Designing a minibinder against a dihydroneopterin aldolase/epimerase domain

A surface that mixes aromatic rings, prolines and positively charged side chains poses an awkward chemical problem: a binder has to cover the nonpolar parts without stripping water from charges that it cannot compensate. Such was the site on this target, a dihydroneopterin aldolase/epimerase domain-containing protein from Burkholderiaceae. All structures and changes in binding described here were computed, and none was confirmed by measurement.

The target sequence was: MKIVDGTFDPALDVPAALDAPPSRGRGWSVFVEGLSVPARIGIHPHEHGQPQPLVIDAQLGYRSMPKEESDWIDYESYCARIAEFLAKKPHTRLLETLVADIAALSFREWPALDTLTIEVHKPKIRPGTRRIGVSLEWTRADYLQWSTTGRW

The starting design, a minibinder of 70 residues, was: GLSPAEQLYQQAMLKFEEAKRILREVAEKAKRGSSEEDEEEAERARWRAAFLVLDGEEILRYLKREAEAQ

The two are predicted to dock like this:
Amino acid sequence: MKIVDGTFDPALDVPAALDAPPSRGRGWSVFVEGLSVPARIGIHPHEHGQPQPLVIDAQLGYRSMPKEESDWIDYESYCARIAEFLAKKPHTRLLETLVADIAALSFREWPALDTLTIEVHKPKIRPGTRRIGVSLEWTRADYLQWSTTGRW
Amino acid sequence: GLSPAEQLYQQAMLKFEEAKRILREVAEKAKRGSSEEDEEEAERARWRAAFLVLDGEEILRYLKREAEAQ
């Protein structure tokens, strides 16, 4: 049950459903599956100087239902922005760093975004393994805390 | 004491000041000539400064949105 802070009146107050009426989890989200973009990434010497494909999956959850058409996240613009960002970004050693930078970009540029899940992997990185990569799940609060503490 | 909003505002200002410091340091090092490795470090530093500015700007936009929602 989530308790809403405020003046309590037994006749009027109804406890929020214990432990959440949910952040609702039923609102719209935008998803991207299999976005392949070149990126300068990796810790190995042969990876420096040459972009390699990364595959990105993302799910973008809204803070509240958009009121105006222009407040919706344009998923084509989102994909294009990520590709542009990675094309300009200097070489990044760790996938974790690159994922955090993409997440920060997402929260900075789309105010409607409240929750973000990003998975990134390099295709064909290990024989016999279908995919290996990193996953990050942030709320906007996580982004703000990360940005002020400098962790990562 | 500072309110949470005032603390966030101070964090944004600190980010802008650190970005300025980084960029001054990059400019001073460039005056002394540079190797390819020095140029790569300078580029990484410029991007770090850019991220500081961008994050500080988002903090300020967040504070503005919260104030308007009140």

The binder's second helix supplied most of the starting interface. Its Trp47 and Phe51 lay against target Phe85, while Leu54, Asp55 and Glu58 gathered around target Arg108, and Tyr62 rested on target Leu144. From the first helix, Gln11 and Lys15 reached target Thr148 and Ser147. Each mutant was made from the running best, initially this design, and compared with it.

With E58F introduced, the predicted affinity of the binder for the target fell. Binder Glu58 had lain against target Arg108 and Tyr143 and formed a salt bridge with Arg140. The mutant could not be placed reliably, but a reasonable inference was that an uncharged ring suited this spot between arginines less well than a carboxylate.

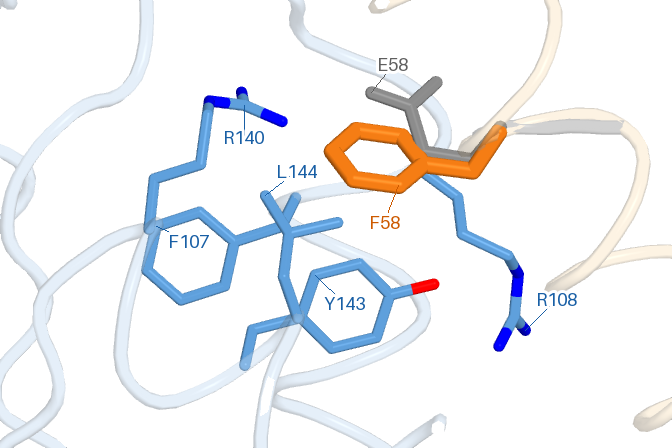
E58F is shown near target Arg108, Arg140 and Tyr143, with the old side chain in gray, the new one in orange and target residues in blue. These views use one predicted model apiece and draw its polar contacts as dashes; the discussion ignores those that don't recur across predictions.

In the W47F and R65Q double mutant, modelled binding was far weaker than in the running best. Binder Trp47 had covered target Phe85, Lys88, Lys89 and Pro90, and binder Arg65 had touched target Pro111, close to the like charges of target Arg63 and Arg140. No dependable pose emerged. Shrinking the ring may have cost more than easing the repulsion returned, though this mutant could not separate the two.

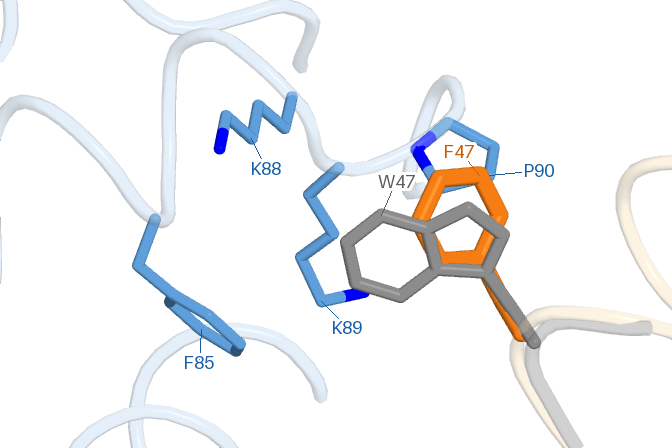
W47F is shown with target Phe85, Lys88, Lys89 and Pro90.

For K20E together with A50E, the prediction amounted to a neutral change. Neither position, one on each binder helix, held a steady contact before or after. The pose shifted and binder Glu43 met target Pro90, but the starting design remained the running best.

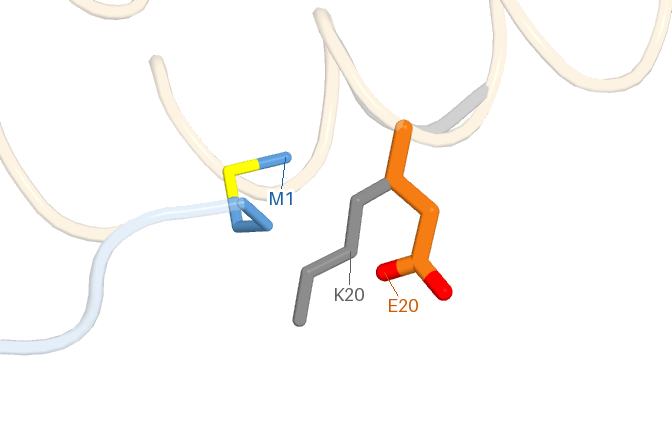
K20E is shown with target Met1.

For K15G, the computed direction of binding was sharply downward. Binder Lys15 had donated a hydrogen bond to the backbone of target Ser147, and the mutant had no trustworthy placement. Glycine both removes the side chain and makes the backbone more flexible, so a loosened first helix was a plausible cause.

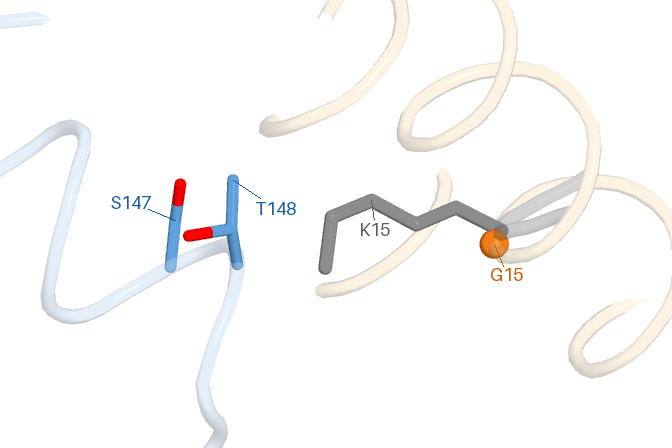
K15G is shown beside target Ser147 and Thr148.

The short version for K20E with A69Q was likely better binding, as computed. Neither residue touched the target steadily, yet the pose moved. Binder Lys15 met target Thr148, binder Arg44 met target Pro90, and binder Glu58 met target Ser147. Meanwhile binder Gln11 left Thr148, and binder Asp55 lost its salt bridge to target Arg108 and its hydrogen bond to Tyr143. These exchanges did not clearly explain the gain, and neither mutation could be credited alone. Both were carried forward in the new running best.

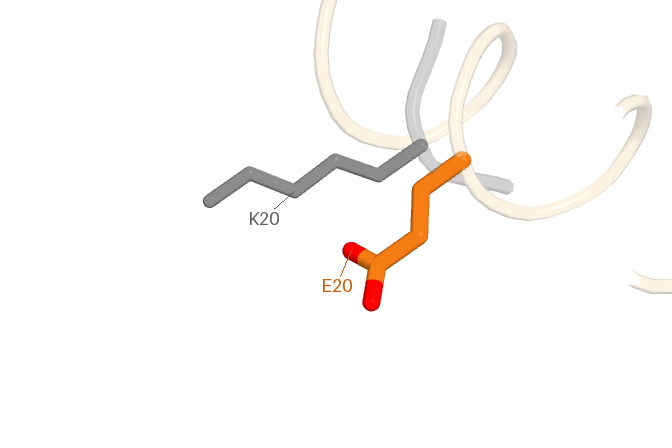
K20E is shown, with no target residue near enough to draw.

With A67H introduced, predicted affinity held about steady. This position, late in the binder's second helix, made no lasting target contact as either alanine or histidine. The mutation was not kept.

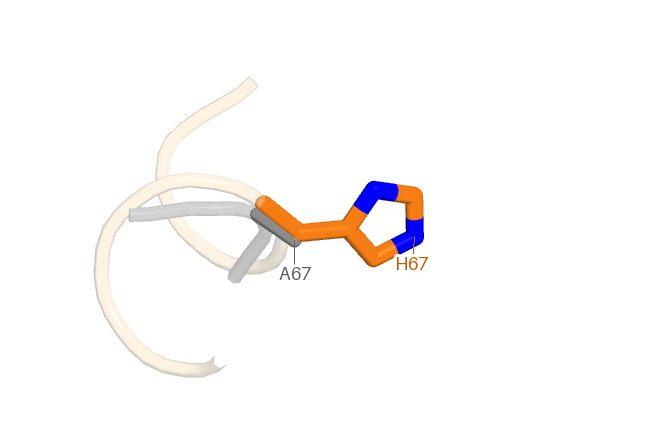
A67H is shown, with no target residue within drawing range.

The L54F mutant was predicted to bind far more weakly than the running best. Binder Leu54 had rested against target Arg108, whose chain of methylene groups can serve as a nonpolar surface. No reliable pose was found with phenylalanine. Although also hydrophobic, the larger, rigid ring may not have fitted the same space.

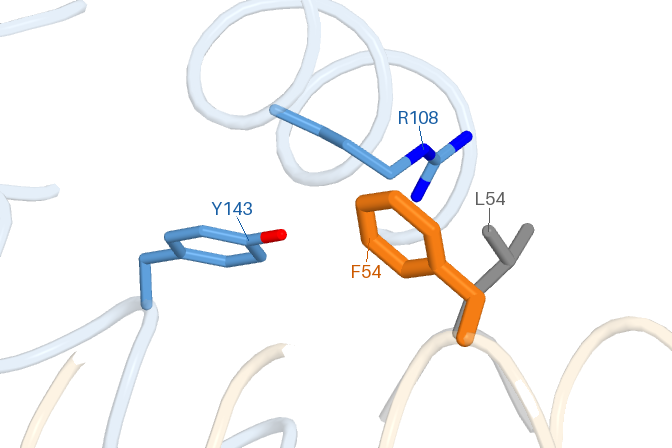
L54F is shown next to target Arg108 and Tyr143.

For W47F alone, the prediction amounted to a large setback. Binder Phe47 still touched target Phe85, Lys89 and Pro90, but no longer reached Lys88. In the shifted pose, binder Phe51 gained target Ala104 and Arg108, while binder Asp55 and Glu58 left target Ser147. The patch apparently needed the breadth of the indole, and this mutation could have been enough to account for the earlier result with R65Q.

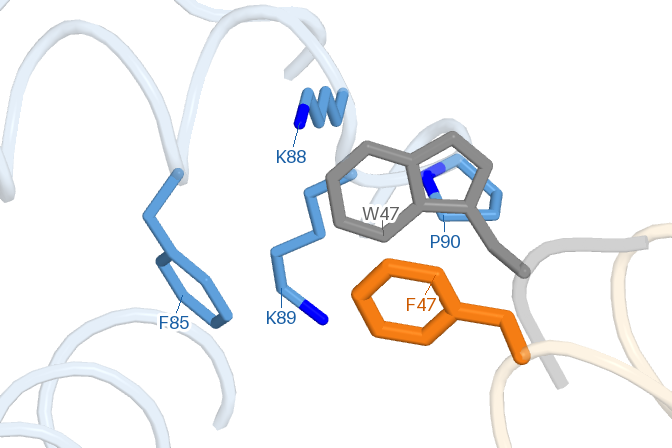
W47F is shown against target Phe85, Lys88, Lys89 and Pro90.

For L8S combined with Y62M, the direction of predicted binding was steeply downward. Binder Leu8 had lain on target Thr148 and binder Tyr62 on target Leu144, and the mutant's position was uncertain. Either mutation could have thinned the nonpolar cover over that target helix.

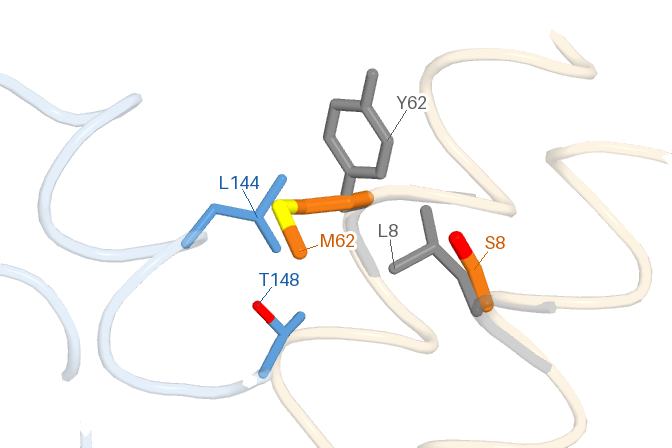
Y62M and L8S are shown with target Leu144 and Thr148.

In short, W47Y with E58F was expected to bind much worse. In the running best, binder Trp47 spanned the target patch from Phe85 to Pro90, and binder Glu58 touched target Tyr143 and Ser147. The mutant gave no credible pose. E58F had already been unfavorable alone, so tyrosine's share remained unknown.

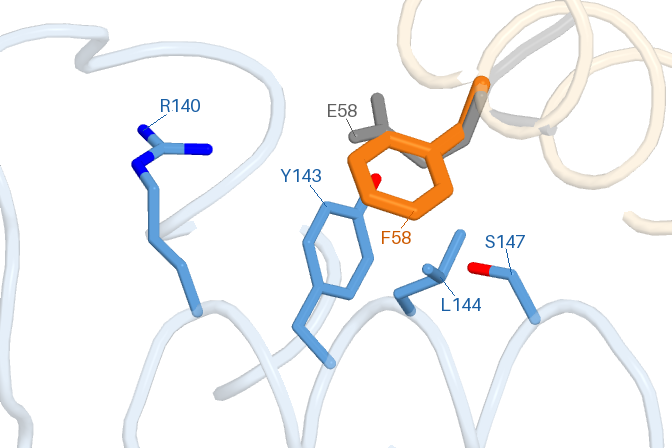
E58F is shown among target Arg140, Tyr143, Leu144 and Ser147.

With F51K introduced, the computed affinity fell a long way. Binder Phe51 had contacted target Phe85, Asp101 and Arg151, and the lysine's contacts could not be established. Although Asp101 offered a possible partner, target Lys89, Arg108 and Arg151 were also in the neighborhood, and they may have repelled an added positive charge.

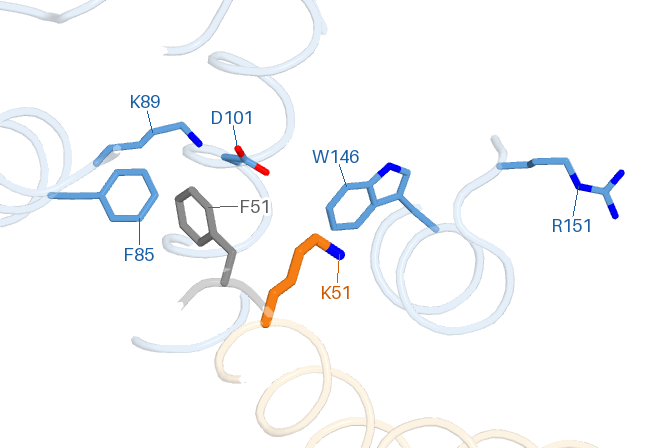
F51K is shown with target Phe85, Lys89, Asp101 and Arg151.

In the A50E mutant, predicted binding was weaker than in the running best. Binder position 50 again made no steady contact, but the pose changed. The start of the first helix gained contacts with target Phe8, Pro10 and Val14, while binder Lys15, Arg44 and Phe51 lost target Thr148, Pro90 and Arg151, respectively. The effect seemed indirect and perhaps dependent on context, since A50E had been neutral when added to the starting design alongside K20E.

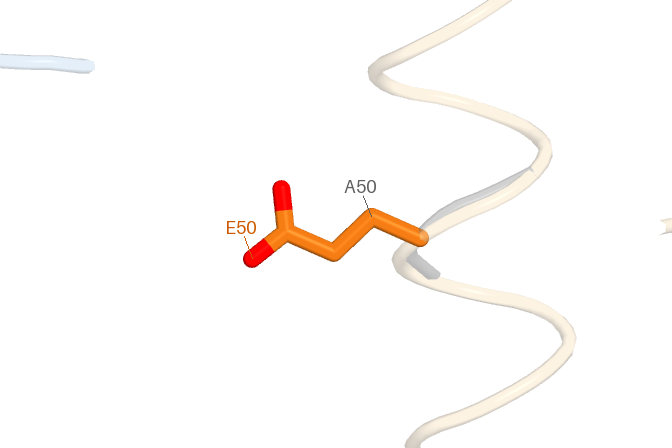
A50E is shown, with no target residue close enough to appear.

For W47I with E58W, the computed result was a major setback. Binder Trp47 had covered the target's Phe85 patch and binder Glu58 had adjoined target Tyr143, but neither replacement could be located with confidence. Both mutations resembled earlier unfavorable ones, a smaller side chain at 47 and an aromatic ring at 58, so either might have been responsible.

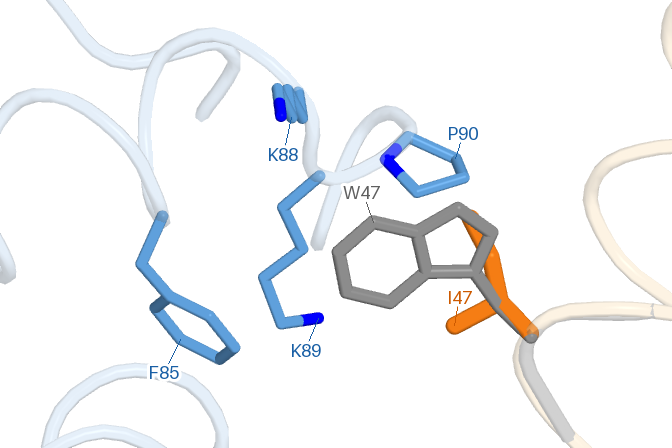
W47I is shown facing target Phe85, Lys88, Lys89 and Pro90.

For D55N, modelled binding moved sharply downward. In the running best, binder Asp55 touched target Ser147 and formed a salt bridge with Arg151. The mutant had no settled pose. Because asparagine keeps nearly the shape of aspartate while dropping its charge, this comparison pointed fairly directly to a need for the negative charge.

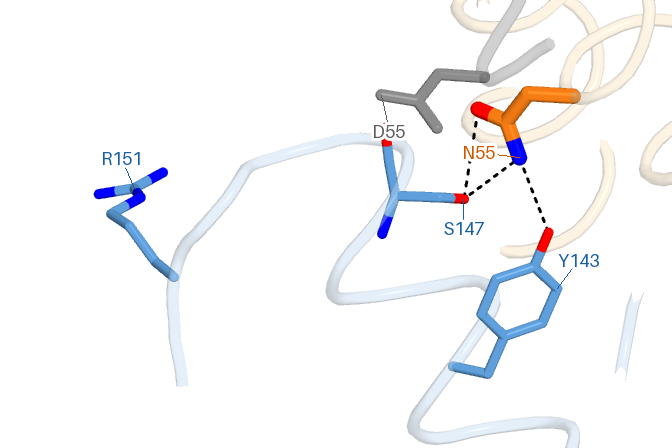
D55N is shown near target Tyr143, Ser147 and Arg151.

The short version for E43V with Y62A was a prediction of much worse binding. Binder Glu43 had only grazed target Pro90, whereas binder Tyr62 had rested on target Leu144. Losing the tyrosine ring was a plausible cause, but with two mutations and no reliable pose it remained a conjecture.

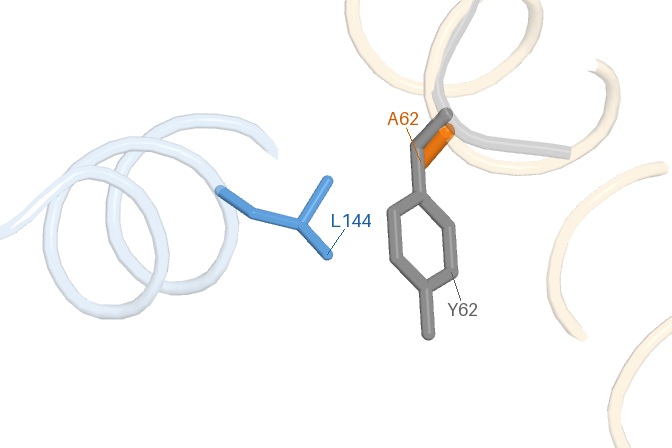
Y62A is shown beside target Leu144.

With F51Q introduced, the predicted affinity rose greatly. Binder Phe51 had lain against target Phe85, Asp101 and Arg151, whereas Gln51 formed a hydrogen bond with target Arg108. As the pose shifted, binder Asp55 recovered its salt bridge to Arg108 and its hydrogen bond to target Tyr143. Binder Trp47 lost target Lys88, which suggested that this contact alone had not explained W47F. A neutral amide can accept a hydrogen bond from arginine, which a charged lysine cannot, and that probably helped to separate the two polar replacements. F51Q joined the running best.

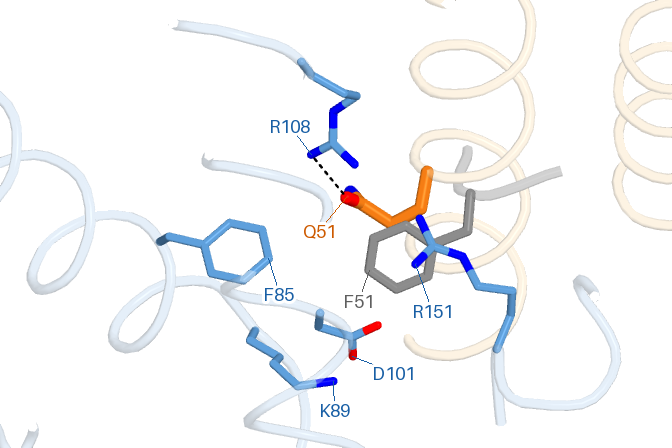
F51Q is shown with target Phe85, Asp101, Arg108 and Arg151.

In the L8D and E43S double mutant, computed binding was far weaker than in the running best. Binder Leu8 by then lay on target Leu144, and binder Glu43 on target Pro90. The mutant could not be positioned reliably. Putting a carboxylate against a leucine may have been costly, as may shortening the side chain at 43.

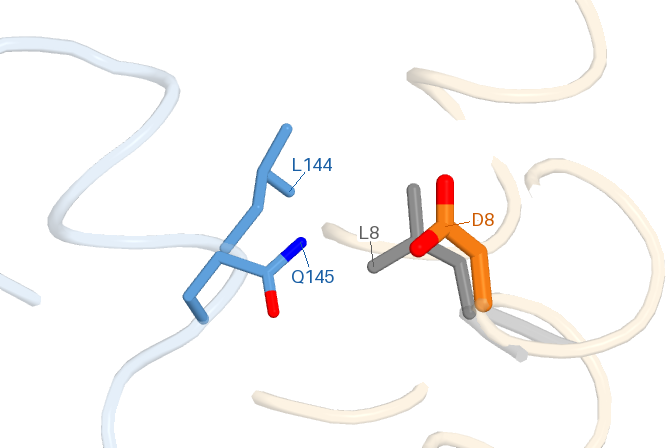
L8D is shown near target Leu144 and Gln145.

For K15L, the prediction amounted to an improvement. Binder Lys15 had only brushed target Thr148, and after a shift in pose Leu15 lightly touched target Ser147 and Arg151. Such faint contacts explained little. Leucine may have helped by removing a positive charge near Arg151 while supporting the helix, which glycine would not have done. The mutation was carried forward.

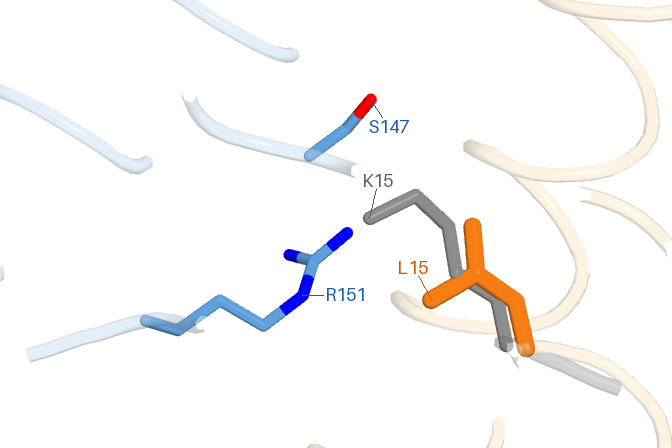
K15L is shown with target Ser147 and Arg151.

For F16Y, predicted binding moved in no clear direction. This position on the binder's first helix had no steady target contact with or without the added hydroxyl, and the mutation was not kept.

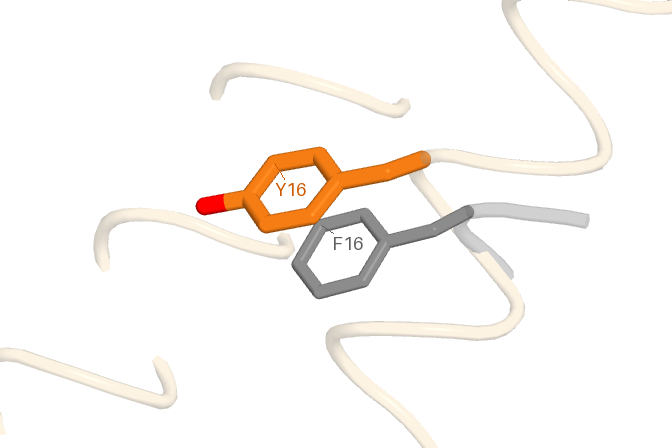
F16Y is shown, with no target residue nearby to draw.

The best design overall therefore carried K15L, K20E, F51Q and A69Q. It was predicted to bind far better than the starting design, and its interface was modelled with confidence.

Its sequence was: GLSPAEQLYQQAMLLFEEAERILREVAEKAKRGSSEEDEEEAERARWRAAQLVLDGEEILRYLKREAEQQ

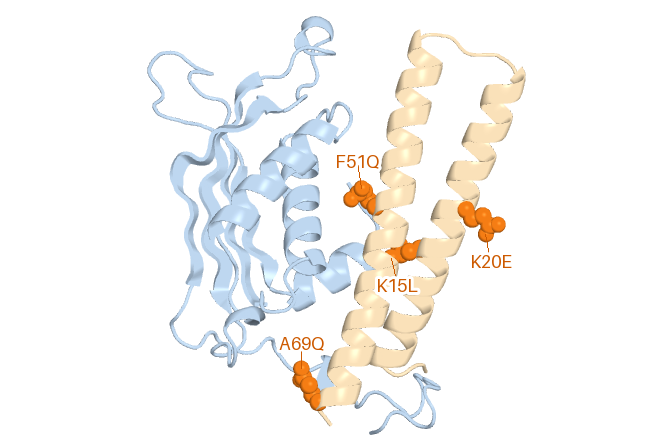
The whole final complex is shown with the target in pale blue, the binder in pale orange and the side chains that differ from the start as orange spheres.

Taken together, the predictions favored a binder whose second helix carried nonpolar anchors on either side of a polar, acidic center. Binder position 47 called for tryptophan over target Phe85, Lys89 and Pro90. Around target Arg108, the preferred binder residues were a neutral hydrogen-bonding glutamine at 51, leucine at 54, and carboxylates at 55 and 58, which also paired with target Arg151 and Arg140, respectively. Binder Tyr62 on target Leu144 appeared to be the other anchor, although it, like binder Leu8, was changed only in double mutants. On the first helix, leucine was favored at 15.

The predictions argued against a smaller side chain at binder position 47, a positive charge at 51, an aromatic ring at 54 or 58, loss of the charge at 55, and glycine at 15. Mutations away from the interface were sometimes neutral but could also shift the pose for better or worse. Above all, the models favored giving this target's arginines acidic or hydrogen-bond-accepting partners while keeping its nonpolar patches covered.